# An antibody Fv against a halobacterial Fido domain-containing protein

A loop glutamate stands out at this site on a Fido domain-containing protein from Halobacteria: in the starting design, both antibody chains reach it with an arginine.

Target: MSDELPTAKEILATHELVEEHWDLKYRGTRVAAPRLKFKRLLRRVSESEPVYPRAAALLREIATEHYFEDGNKRTAWLTMRDYLDRHGEKPADTGETAVQVMKRIRRFDTEELAIWLVTGDLDHDKLEP

Starting design: VH: QVQLQESGPGLVKPSETLSLTCTVSGFIISSNRLHWVRQAPGKGLEWLGVISGGGSTYYNTPFTSRLTISVDTSKNQFSLKLSSVTAADTAVYYCARTDNNILLHWGQGTLVTVSS VL: EIVLTQSPDFQSVTPKEKVTITCRASQSVGYILHWYQQKPDQSPKLLIKHASTLESGIPSRFSGSGSGTDFTLTINSLEAEDAATYYCQQRWAQPYTFGQGTKLEIK

A model of the two together, with the target as the first chain:
């Protein structure tokens, strides 16, 4: 099938890689029944169109909903990147601006993030401290 | 100096596999994505799929069972194979490269006719 | 899948006149919509990117506008060389889709 959303297992595995790569002090999930919670997340994400709208939804949801004790933003980024890669795509902006967007991700809605992933365009005023 | 050139047989028999090559130059394959688009005679453009330089692919839904797109970085080549062809697959086939996620650079196209 | 519907399918036009072509998307595509020109036996050529930004080397008589679901390509003073088929394309959602095309001919 042409759309390949990650499974709950894959999101959890991505987070384990984040824990090991950055040697996180606080590890594991923050929520009960994490696989069920990720299945619900994936159902919500599937309401958007593939590819960039879903990528943005994955990014924002995982970054902001605190499923994990630590590493939520990095897990969100890698999950989004893997999803785009499965579809032969990549985010338009991967440098310093991407770091700043992730730090302030709550300031952007999902549509703004989808546009940013496609084009690199965003409201730079939202990157101010 | 981005260049893309499609090549392959112009005639393919029904039920056989259509096989095309896109030879590229003037960009780094590993940081780029290549798309295949086709156009039946007198008809509009139809997106077939995309491949990254690392080999990840995504195909338009009607083609998921018949289409294979691949890359050989050592030869600067991308390939398309479409199995079990019919007359409906007669078209001009284009390879195209994105620049900032926009199809900017197109090959000249190659006509493939499916006929007994 | 997002369907792009262009209007008109065909138009016969007089040189120097203004031409307007529309593209309507079945769902919002933001501004991630591009316009291409295709002359007979040639590959498509990018004219307008992101709804309204003119691609380098394209004459200023071409312009684009719109966002969301309704988009317009305008040729403000038609030249004989503008006889071609014009396509909109969205790259907001996969599968990426093109409009059915608008063929312009010179009277």

Every structure and binding outcome here is a computational prediction, with no measurement behind it. Numbering is sequential along each chain. Antibody residues carry VH or VL, and unprefixed residues are the target's.

The glutamate is E89, which forms salt bridges with VH R33 and VL R91 and a hydrogen bond with VL Y96. CDR-L3 also runs along E49 to P53, CDR-H2 meets D85 to G88, and CDR-H3 and CDR-L1 touch the helix bearing V118.

## VL A93->Y

The VL A93->Y variant is predicted to bind worse than the start. In CDR-L3, the alanine rests against E49, and tyrosine extends that contact to P53. Packing grows nearby too, but VH Y58 loses its hydrogen bond to the S2 backbone and VL Q27 its packing against E49. The contacts do not clearly explain the net loss.

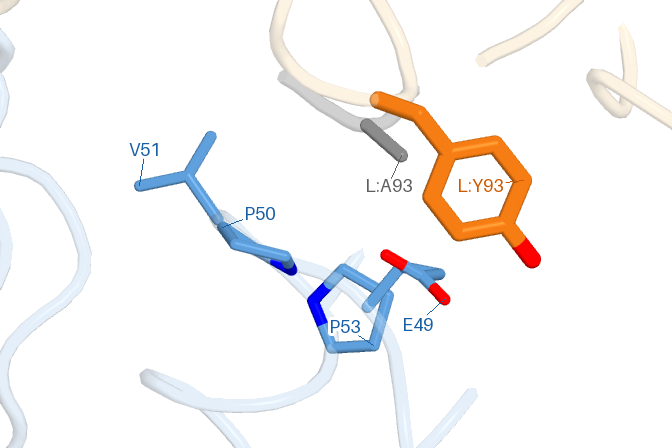
VL A93->Y, with the old side chain gray, the new one orange, and target residues E49, P50, V51 and P53 blue. Only one of the repeated predictions is pictured each time, with dashes for its possible hydrogen bonds; the description keeps to bonds found in a majority of the models.

## VL W92->L

With VL W92->L, interaction with the target is expected to be favoured, and this becomes the running best. The CDR-L3 tryptophan spans P53, E111, A114 and I115, while leucine keeps only P53. Since contact shrinks, the gain may come from a smaller hydrophobic side chain letting the loop settle more easily.

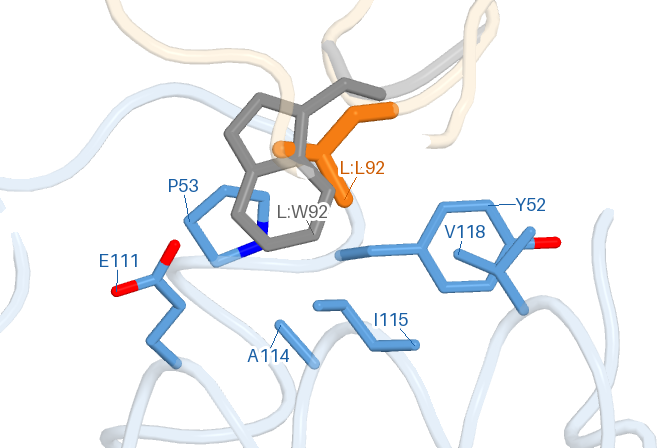
VL W92->L beside Y52, P53, E111, A114, I115 and V118.

## VH N101->H

The VH N101->H variant is one to drop: modelled binding is worse than for the running best. This CDR-H3 asparagine lies against V118 and hydrogen-bonds to its backbone. Histidine does both and adds a bond to Y52, so any cost may lie in accommodating the ring.

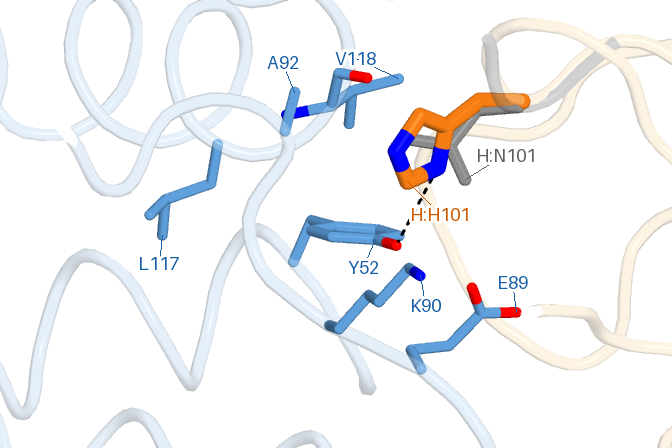
VH N101->H among Y52, E89, L117 and V118.

## VL Q27->N

Predicted binding after VL Q27->N is about unchanged, and the glutamine stays. Shortening this CDR-L1 side chain reduces a hydrogen bond and packing with E49 to a glancing touch, and VL Y31 loses its bond to D121. Neither bond seems decisive.

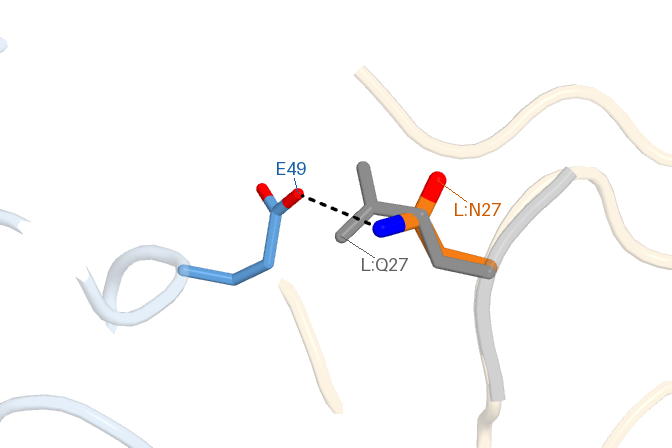
VL Q27->N next to E49.

## VL Q94->Y

The VL Q94->Y variant is predicted to bind far worse. Glutamine ties CDR-L3 to separate stretches of the target, pairing backbone to backbone with P50, fitting against V51 and H87, and hydrogen-bonding to the H87 backbone. Tyrosine yields no reliable placement, so poor fit of the ring is only a guess.

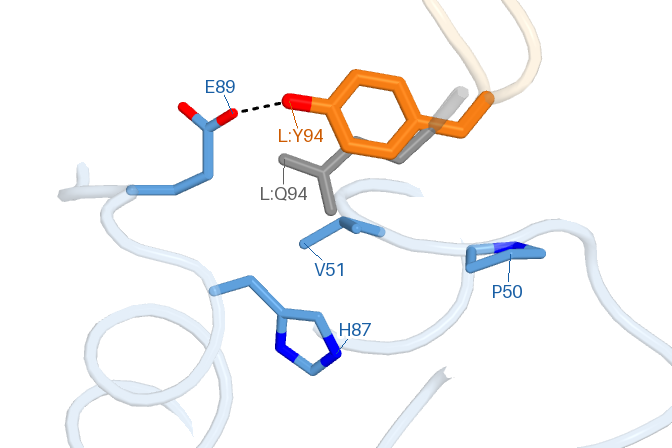
VL Q94->Y with P50, V51, H87 and E89.

## VL R91->D

With VL R91->D, the computed interaction is disfavoured. The CDR-L3 arginine's salt bridge to E89 disappears, and aspartate only grazes Y52 and V118. A short acid probably underfills the space while bringing like charges together.

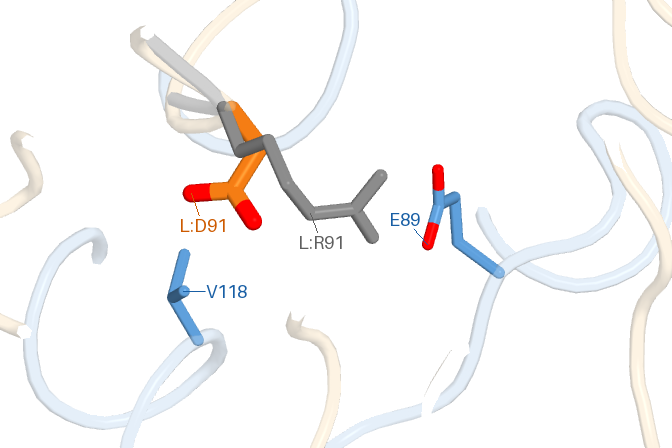
VL R91->D near E89 and V118.

## VL R91->Y

The VL R91->Y variant is a keeper, with better predicted binding, and the change joins VL W92->L in the running best. Tyrosine trades the salt bridge for a hydrogen bond to E89 and lays its ring against Y52 and E89. Packing combined with a neutral donor appears to suit this spot better than charge.

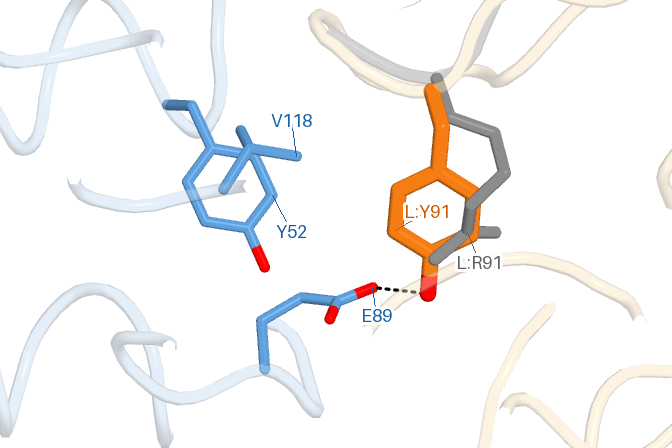
VL R91->Y with Y52, E89 and V118.

## VL Y96->K

Modelled binding after VL Y96->K is reduced. At this CDR-L3 position, a hydrogen bond to E89 becomes a salt bridge, while VH Y58 loses hold of S2. Stripping water from a lysine is costly, and the ion pair may not repay it.

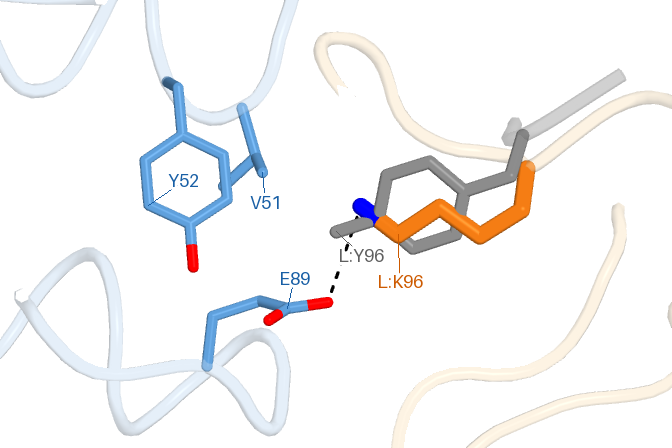
VL Y96->K beside V51, Y52 and E89.

## VH N101->I

The VH N101->I variant is expected to bind far worse. Isoleucine's side chain cannot donate asparagine's hydrogen bond to the V118 backbone. That is a plausible cause, but the modelled complex is too uncertain to show new contacts.

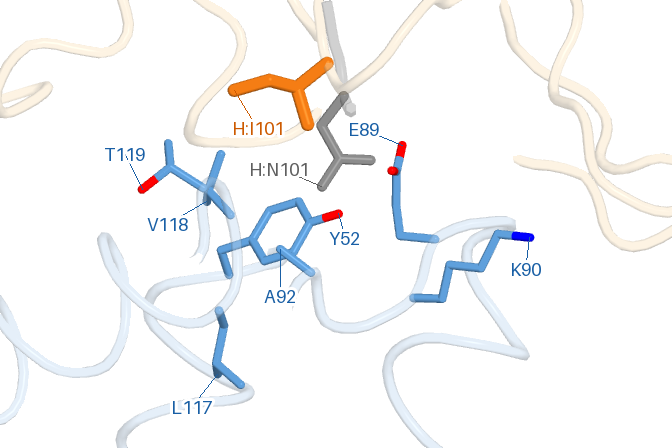
VH N101->I among Y52, E89, L117, V118 and T119.

## VL Q94->K

With VL Q94->K, interaction is predicted to be strongly disfavoured. Lysine preserves the bonds to the P50 and H87 backbones and adds a salt bridge to E89, but its packing moves from H87 to E89. VH S56 loses its bond to the D85 side chain and VL Y91 its packing against Y52, suggesting that the longer, charged residue unsettles the wider interface.

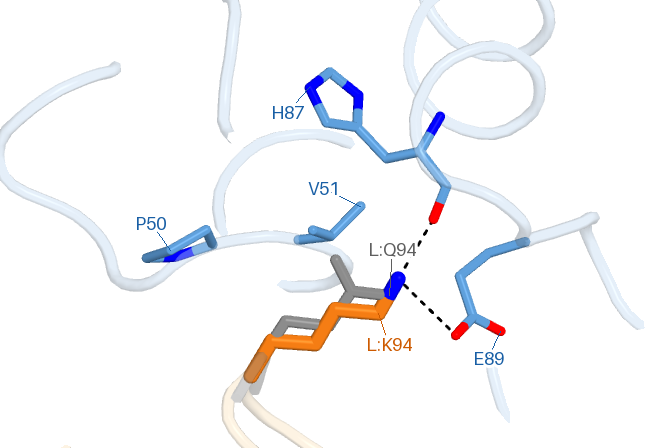
VL Q94->K with P50, V51, H87 and E89.

## VH I102->V

The VH I102->V variant is discarded, with far worse computed binding. Neither residue touches the target steadily from this CDR-H3 position, yet contacts shift at VH R33, VH S52 and VH Y58. Isoleucine may support the loop's shape, though the contacts cannot establish that.

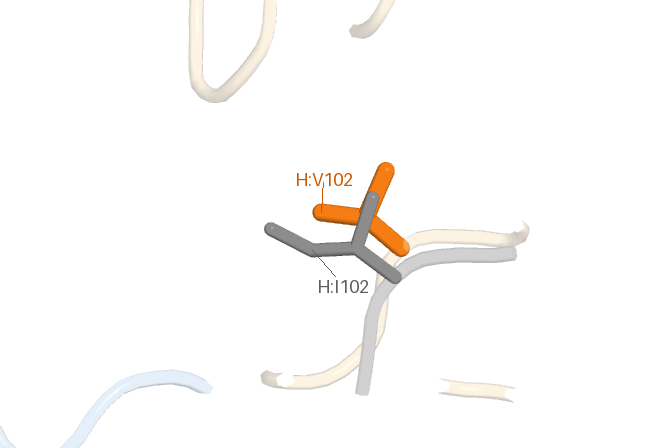
VH I102->V, with no target residue close enough to draw.

## VH Y58->K

Predicted binding after VH Y58->K is reduced. The CDR-H2 tyrosine leans on S2 and H87 and bonds to the S2 backbone. Lysine keeps H87 but exchanges S2 for a salt bridge with E4, while VL Q94 stops packing against H87. The ring may organise this corner better than a flexible chain.

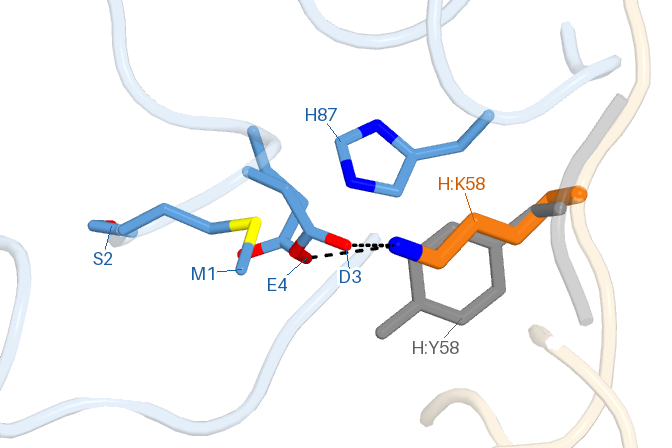
VH Y58->K near M1, S2, D3, E4 and H87.

## VL Y91->F

The VL Y91->F variant is modelled as binding worse. Removing just the hydroxyl eliminates the hydrogen bond to E89, and the ring now merely brushes Y52, E89 and V118. The hydroxyl probably both engages the acid and holds the ring in place.

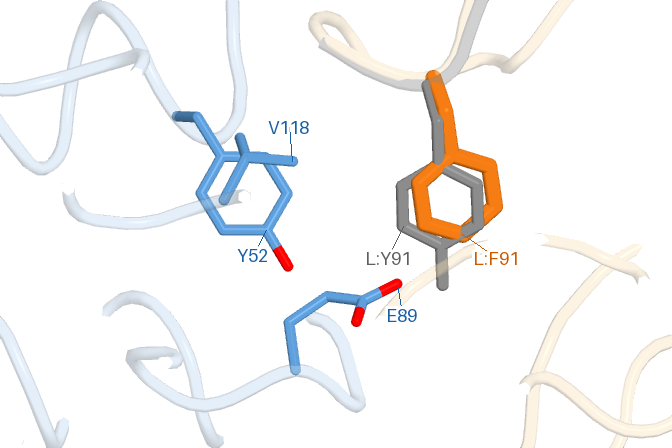
VL Y91->F with Y52, E89 and V118.

## VH V50->T

With VH V50->T, interaction is expected to be strongly disfavoured. This CDR-H2 valine makes only faint contact with H87 and G88, and threonine only with G88. So small a difference does not explain the loss, though a hydroxyl may be unwelcome where a methyl sat.

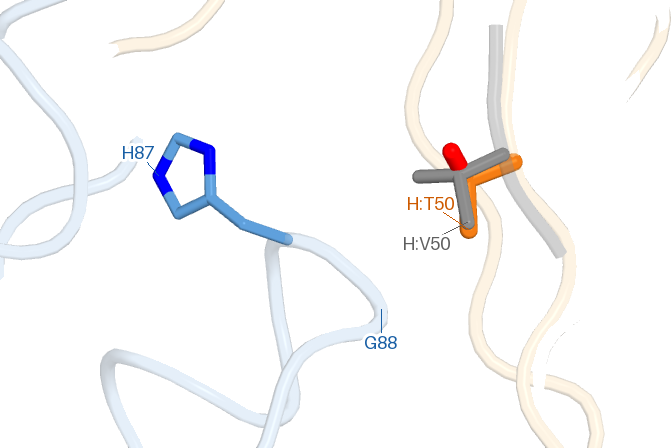
VH V50->T beside H87 and G88.

## VL Q94->R

The VL Q94->R variant is one to drop, with far worse predicted binding. Like lysine, arginine retains the backbone bonds and gains a salt bridge to E89, but gives up packing against H87. VH S56 again loses its D85 side-chain bond. Long cations seem to fit poorly here.

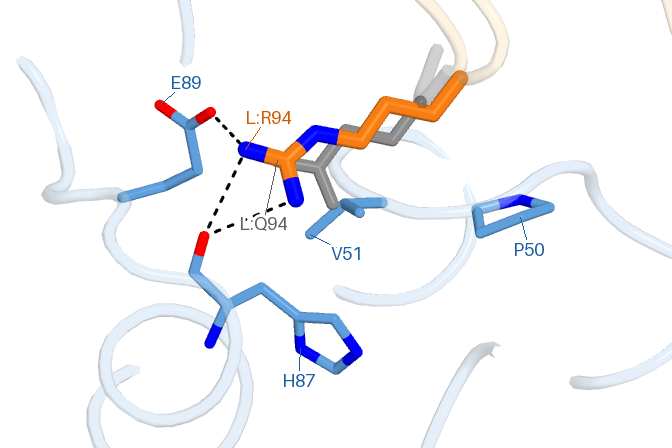
VL Q94->R with P50, V51, H87 and E89.

## VH N101->V

Computed binding after VH N101->V is sharply reduced. Valine sits against V118 but lacks asparagine's bond to its backbone. Histidine keeps that bond and costs less than valine or isoleucine, which suggests that both a donor and a compact shape matter.

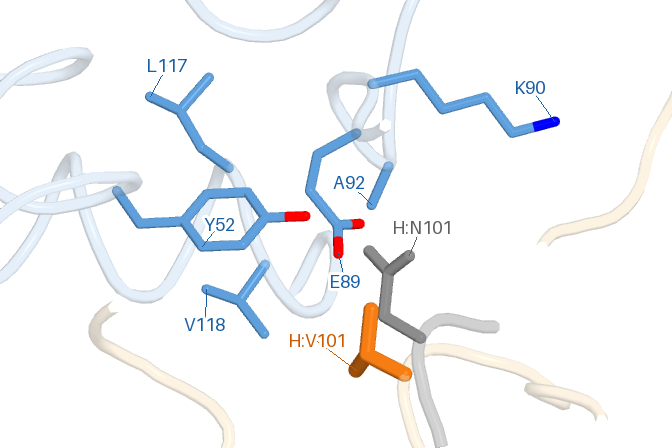
VH N101->V among Y52, E89, L117 and V118.

## VL A93->Y alongside VL L92 and VL Y91

On this background, the VL A93->Y variant is predicted to bind better and becomes the running best. Alanine now only skims E49, P50 and V51, whereas tyrosine lies against E49, P50 and P53, although VH Y58 lets go of S2 and VL Q27 no longer packs against E49. The same change hurt the starting design, where it did not pack against P50. The altered neighbours probably seat the ring differently, but no variant separates their roles.

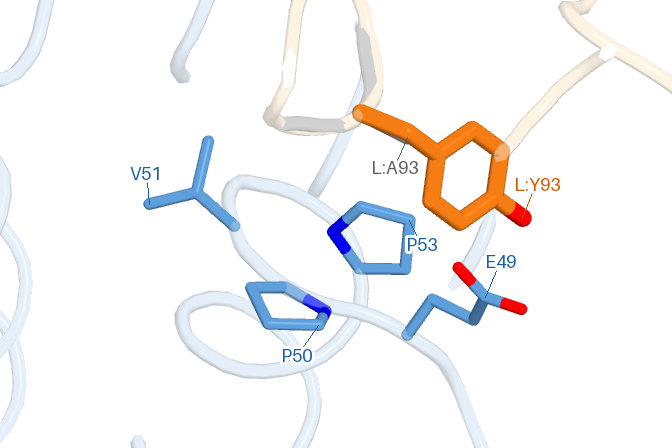
VL A93->Y with E49, P50, V51 and P53.

## The resulting design

The overall best carries VL R91->Y, VL W92->L and VL A93->Y, all in CDR-L3. It is predicted to bind far better than the start, with a confidently modelled interface.

Final design: VH: QVQLQESGPGLVKPSETLSLTCTVSGFIISSNRLHWVRQAPGKGLEWLGVISGGGSTYYNTPFTSRLTISVDTSKNQFSLKLSSVTAADTAVYYCARTDNNILLHWGQGTLVTVSS VL: EIVLTQSPDFQSVTPKEKVTITCRASQSVGYILHWYQQKPDQSPKLLIKHASTLESGIPSRFSGSGSGTDFTLTINSLEAEDAATYYCQQYLYQPYTFGQGTKLEIK

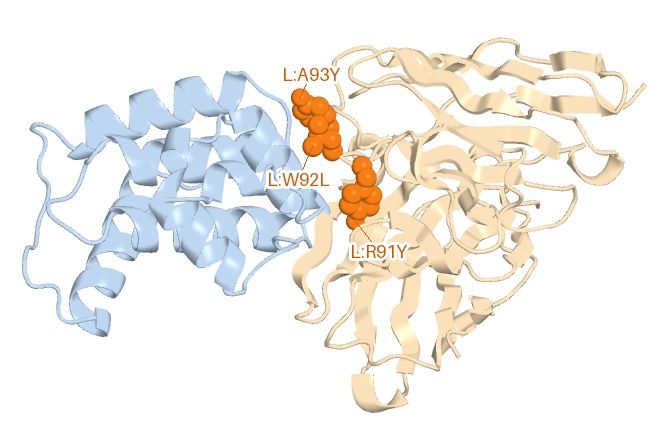
The whole final complex, with the target pale blue, the binder pale orange, and side chains that differ from the start as orange spheres.

## What this target wants

The predictions favour an interface built around CDR-L3. Tyrosines at VL 91 and VL 96 donate hydrogen bonds to E89, alongside the salt bridge from VH R33. Leucine at VL 92 touches P53 and pairs its backbone with Y52. With those in place, tyrosine at VL 93 covers E49, P50 and P53. Glutamine at VL 94 links P50 to H87.

On VH, they favour asparagine at VH 101 for the V118 backbone and tyrosine at VH 58 against H87. VH V50 and VH I102 are best retained despite their scant contact, since even conservative changes fare badly.

The predictions argue against an acid or a ring without its hydroxyl at VL 91, larger residues at VL 94, and branched hydrophobic residues at VH 101. They also discourage chasing the target's acids with positive charge: at VL 94, VL 96 and VH 58, each new salt bridge comes with weaker predicted binding.